# Nanobody substitutions against ribosomal protein L6

Target, ribosomal protein L6 from the Terrabacteria group: MSRIGKKPIEIPSGVTIDVKDNLVTVKGPKGEDSQLVSKNLKLEQNDNELNVIASENPTKIENQEHGLFRSLIANMVLGVTEGYQKNSSNRRNRI

Starting nanobody (both chains numbered sequentially): DVQLVESGGGLVQPGGSLRLSCAASESVSSLFRVAWYRQGPGEQRELVAVIFGNGIIAYADSVKGRFTISRDNAKNMVYLLMSNLRPEDTAVYYCNRGGWAPWGQGTQVTVSS

A model of the two together, with the target as the first chain:
Amino acid sequence: MSRIGKKPIEIPSGVTIDVKDNLVTVKGPKGEDSQLVSKNLKLEQNDNELNVIASENPTKIENQEHGLFRSLIANMVLGVTEGYQKNSSNRRNRI
Amino acid sequence: DVQLVESGGGLVQPGGSLRLSCAASESVSSLFRVAWYRQGPGEQRELVAVIFGNGIIAYADSVKGRFTISRDNAKNMVYLLMSNLRPEDTAVYYCNRGGWAPWGQGTQVTVSS
Repeated sequence: MSRIGKKPIEIPSGVTIDVKDNLVTVKGPKGEDSQLVSKNLKLEQNDNELNVIASENPTKIENQEHGLFRSLIANMVLGVTEGYQKNSSNRRNRI
Repeated sequence: DVQLVESGGGLVQPGGSLRLSCAASESVSSLFRVAWYRQGPGEQRELVAVIFGNGIIAYADSVKGRFTISRDNAKNMVYLLMSNLRPEDTAVYYCNRGGWAPWGQGTQVTVSS
């Protein structure tokens, strides 16, 4: 029935997320990052999860934005938690 | 704070190629990520491509297979190589950090015969 936002983003301890007017700010031990999310998407936070939600009848562009922004925010959470130096492996550039 | 300055736009025929450049005022290796956006006539600004500090890359479906984002930490540059350009790629292209940073002037790409 409600399959909007396929996979919630888990918020690890030590990370806080603030959402204001589609601006998502993540703060963690390695820093702080912010992303302005498309106005076509909604953001819902509960205790340990952030959900990126598309409209009920999304256009093709809105579906692309949904996946792209969800993945982007998930990587922001990782970056402020562990830093990109610790996760220097790159799926496209590693053997 | 970090400034990002776009360049490399121009007028190109369909099927042509351009390389856009994004110059950073500070070390690009200290940035979590840099992204390219574009805004066509009468359209909203859209995310086109992103490269993260760990080298993960993502593209909007409309440009996959035609556009390549890359970074050169030694030169403090992020590039967008655009190939097989189409009229619908006509837009002002911007690089930005998360869409919240001040936008630069952008660089105009016009694909027209």

All structures were modeled, and every effect on binding is a prediction drawn from them rather than a measurement.

## CDR2 and CDR3 contacts

The first trial introduced G53I+A58D into CDR2 of the starting design, the initial template. G53 had grazed target Y84, and A58 target L68. The variant ranked far worse in the prediction and gave no reliable pose. A charge beside leucine may have been unfavorable, but the substitutions were not tested separately.

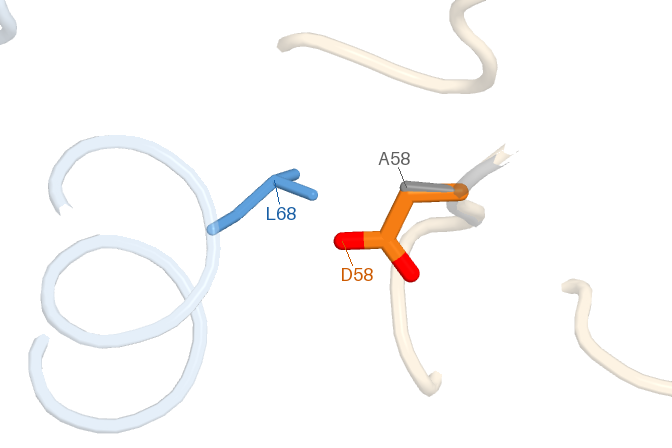
A58D near target L68, overlaid on the template pose, with the old side chain gray, the new one orange and target residues blue. In every panel, a dashed line is a polar contact in that particular model; the text follows the consensus of the predictions, so the two can differ.

G98W altered a CDR3 glycine whose backbone hydrogen-bonded to target Q35 and to the backbone of target L36. Predicted affinity was far lower, and the complex could not be modeled with confidence. Such close approach to the target strand probably left little room for an indole ring.

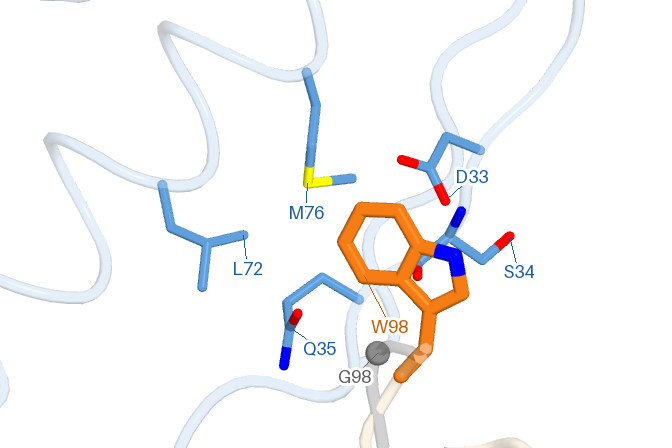
G98W overlaid on the template pose, with target D33, S34, Q35, L72 and M76.

F52M replaced a CDR2 ring that lay against target L72, N75 and Y84. It was predicted to be tolerated, with no clear gain, and was not retained. Methionine kept L72 and N75 and exchanged Y84 for M76, apparently a comparable set of contacts.

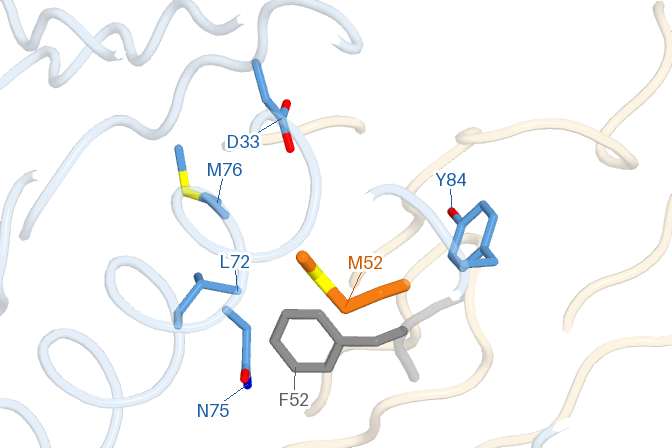
F52M with target D33, L72, N75, M76 and Y84.

G53R+W100L changed the glycine near target Y84 and a CDR3 tryptophan that contacted target L23 and S34, hydrogen-bonding to the latter's backbone. Predicted affinity was higher, and this variant became the template. L100 nestled against target L23 and L36, while R53 found no consistent partner. Elsewhere, binder F32 and F52 left target Y84, F32 reached target V80, and binder A60 and S62 engaged target Q64. Leucine may have suited its aliphatic neighbors, although neither substitution could be credited alone.

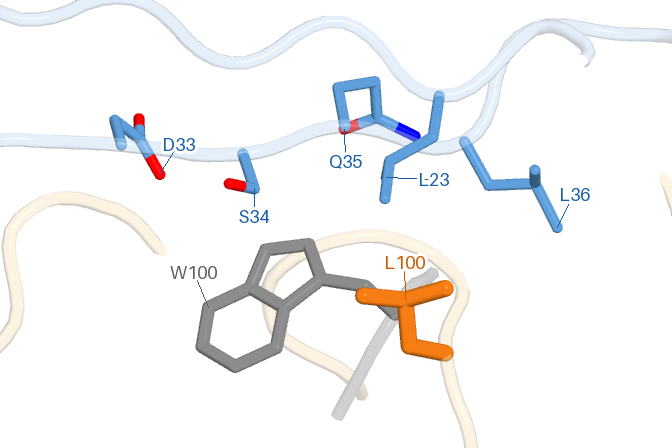
W100L with target L23, D33, S34, Q35 and L36.

In CDR2, I56N replaced an isoleucine resting on target N75. The predicted ranking was essentially unchanged, so the template stood. Asparagine hydrogen-bonded to N75, perhaps only compensating for the lost packing.

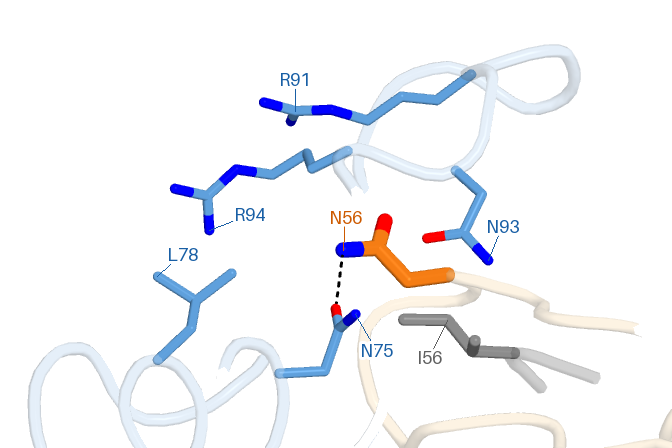
I56N with target N75, L78, R91, N93 and R94.

## The target strand and neighboring surfaces

R33V+G98Q altered two binder residues facing the target strand. R33, in CDR1, had formed a salt bridge with target D33 and hydrogen bonds to target Q35 and the S34 backbone; G98 had bonded to Q35 and L36. The pair was predicted to destabilize the complex severely. V33 only brushed Q35, whereas Q98 preserved the backbone bonds, hydrogen-bonded to target D33 and touched S34. The pose shifted, separating binder F52 from target M76 and binder A60 from target Q64. Lost polar bonds at 33, added bulk at 98, or both could have been responsible.

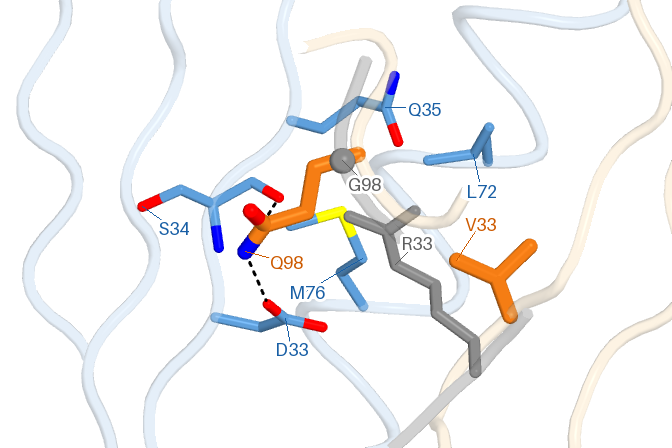
R33V+G98Q with target D33, S34, Q35, L72 and M76.

Y59F removed the hydroxyl from a CDR2 residue in marginal contact with target L68. It was expected neither to help nor to hurt and was set aside. Phenylalanine remained equally peripheral, and a hydrogen bond between binder S62 and target Q64 disappeared without evident cost.

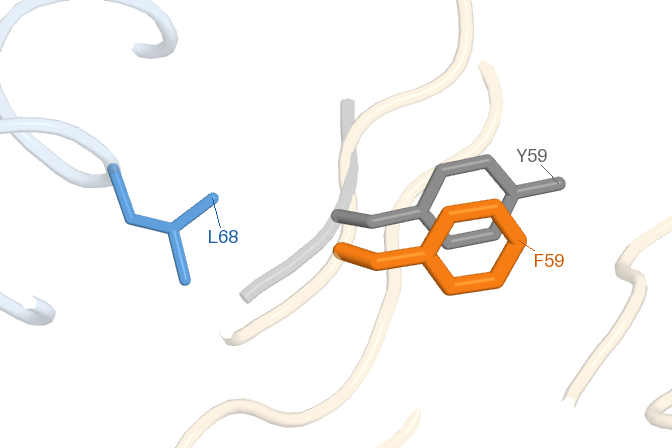
Y59F beside target L68.

F32I substituted the CDR1 ring that sat against target D33, G79 and V80. This variant ranked worse in the prediction. Isoleucine kept those partners and added target G31 and E32, and binder R53 hydrogen-bonded to the target G79 backbone. However, the pose moved: binder L47 lost target F69, and binder A60 and S62 lost target Q64. The branched side chain may have gained local contacts at the expense of the framework's fit.

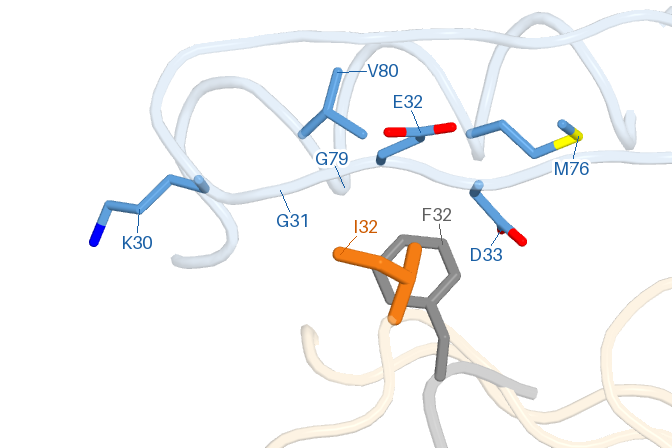
F32I with target K30, G31, E32, D33, M76, G79 and V80.

F52P+G98I replaced the binder ring on target N75 and M76 together with the glycine bonded to target Q35 and L36. Predicted affinity fell sharply, and no dependable pose emerged. Proline could have distorted CDR2 and isoleucine could have crowded the target strand, but their effects were not separable.

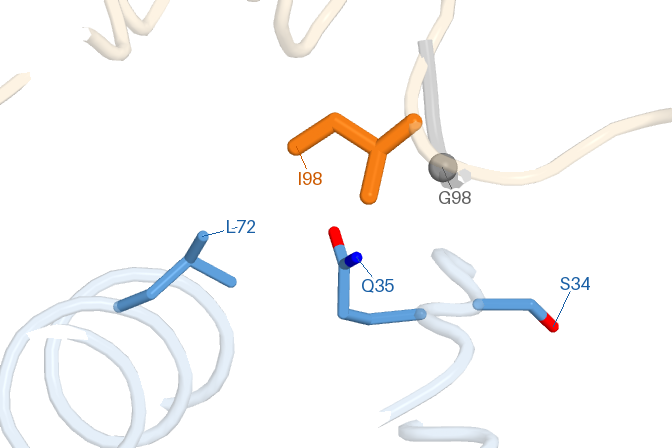
G98I overlaid on the template pose, with target S34, Q35 and L72.

F52M was then tested in the template carrying G53R+W100L, where F52 contacted target N75 and M76. Here it was expected to hurt. Methionine retained both partners and, along with binder V50, reached target L72, while binder A60 lost target Q64. These contacts did not readily explain the decline, but the earlier neutral result suggested that the effect depended on the surrounding sequence.

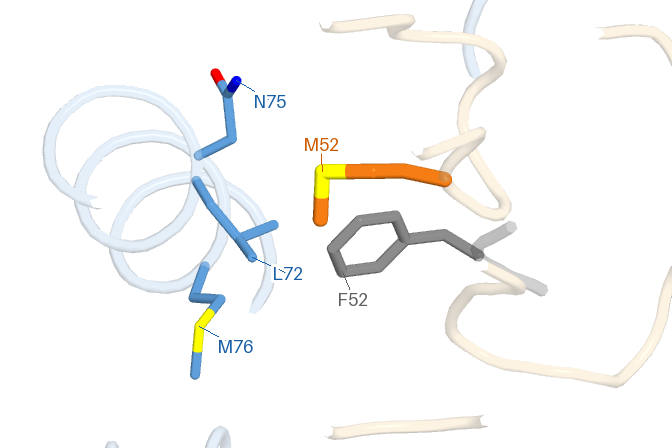
F52M with target L72, N75 and M76.

G98L changed only the CDR3 glycine that bonded through its backbone to target Q35 and L36. It was predicted to be highly damaging, leaving the binding pose unresolved. Every variant with a side chain here had fared much worse, consistent with a need for glycine's small size or backbone flexibility.

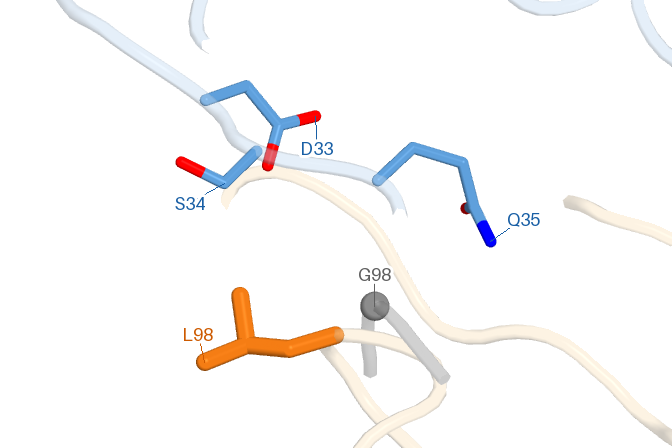
G98L overlaid on the template pose, with target D33, S34 and Q35.

F32Y+G99Y added a hydroxyl to the binder ring on target D33, G79 and V80, and enlarged a CDR3 glycine that skimmed target Q35 and L36. The modeled variant ranked far worse and had no trustworthy pose. Either tyrosine might have crowded the interface.

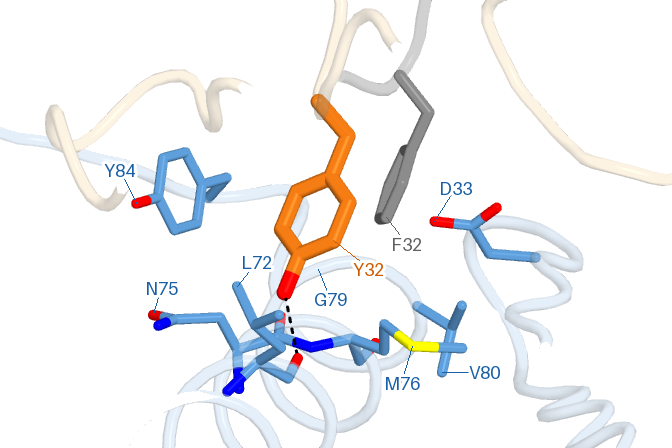
F32Y overlaid on the template pose, with target D33, L72, N75, M76, G79, V80 and Y84.

## The target helix and adjoining strand

A58L lengthened a CDR2 side chain that only just reached target L68 and S71. Predicted affinity was much higher, and the substitution entered the template. Leucine packed against target S71 and L72, and binder R33 and V50 also gained contact with L72. It probably completed a nonpolar cluster on the helix, a role that the aspartate tried earlier would have been poorly suited to fill.

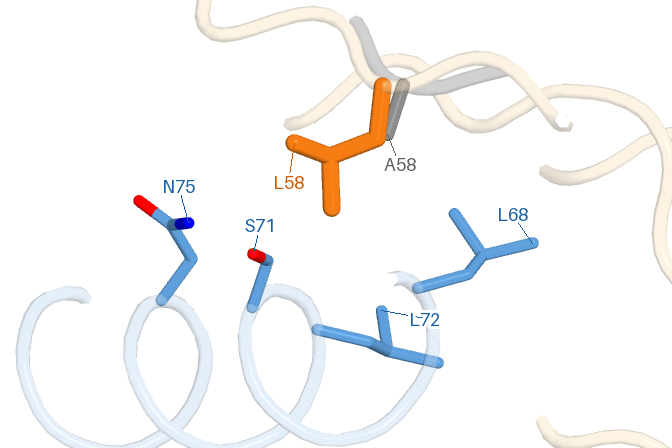
A58L with target L68, S71, L72 and N75.

R33H replaced the CDR1 arginine that formed a salt bridge with target D33, hydrogen-bonded to target Q35 and the S34 backbone, and lay against target Q35, L72 and M76. The change was predicted to be advantageous and was carried forward. Histidine gave up the salt bridge and the S34 bond, but hydrogen-bonded to D33 and Q35 while still packing against L72 and M76. Its compact ring may have fitted better between the polar strand and the nonpolar helix face.

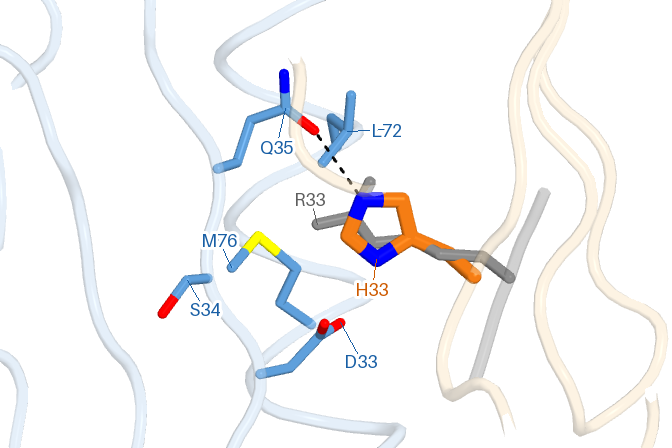
R33H with target D33, S34, Q35, L72 and M76.

I56P placed proline at the CDR2 position touching target N75. Predicted affinity stayed about the same, and isoleucine was kept. Proline also rested on N75; together with the asparagine result, this suggested a permissive site.

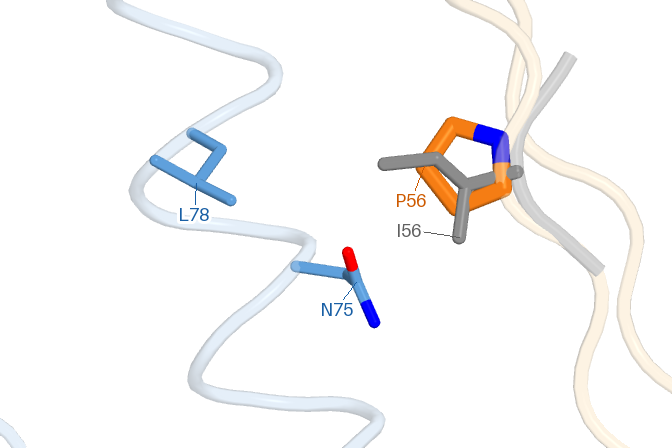
I56P with target N75 and L78.

Y59D introduced a charge in place of the binder tyrosine at the fringe of target L68. It was predicted to be tolerated without benefit and was not adopted. Aspartate made similarly slight contact, implying that this side chain contributed little.

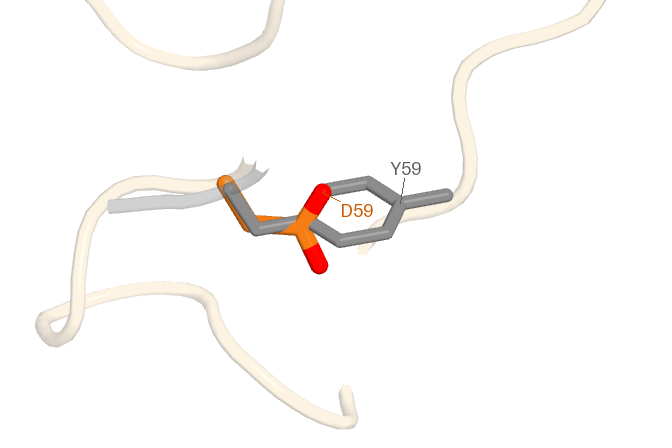
Y59D, with no target residue close enough to be drawn.

## The complex and its preferences

The best design carried R33H+G53R+A58L+W100L. It ranked far better than the starting nanobody, with a confidently predicted interface.

Final sequence: DVQLVESGGGLVQPGGSLRLSCAASESVSSLFHVAWYRQGPGEQRELVAVIFRNGIILYADSVKGRFTISRDNAKNMVYLLMSNLRPEDTAVYYCNRGGLAPWGQGTQVTVSS

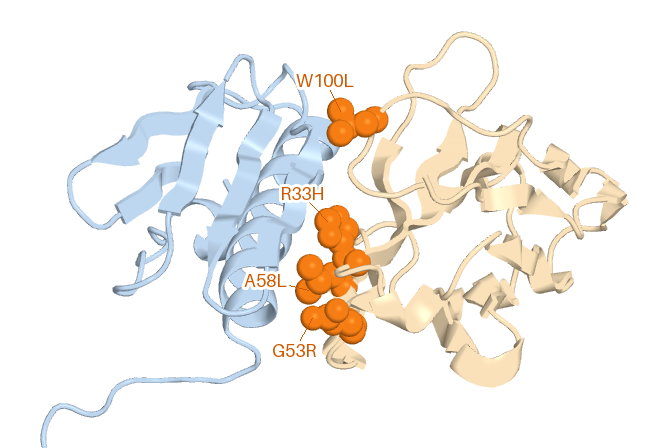
The final complex, with the target pale blue, the binder pale orange and side chains differing from the start shown as orange spheres.

The predictions favored a binder that joined polar bonds along the target's D33–L36 strand to nonpolar packing on its helix. At the strand, they favored glycine at binder 98 and histidine at binder 33, with framework Y37 also hydrogen-bonding to target Q35. Binder L100 covered target L23 and L36, and binder R53 formed a salt bridge with target E82 in the final model, although their benefit was tested only jointly.

On the helix, the largest predicted gain came from leucine at binder 58, which joined V50, F52 and H33 around target L72. Phenylalanine was the preferred residue among those tried at binder 32 and 52. In the framework, L47 covered target L68 and F69, and residues 60–62 met target Q64. Binder positions 56 and 59 accepted varied chemistry.

The models argued most strongly against larger residues at binder 98. Changes that shifted the framework away from the helix also fared poorly, even when they added local contacts. Aspartate at 58, valine at 33, proline at 52 and tyrosine at 32 or 99 warranted caution, though each appeared only in a poorly ranked pair.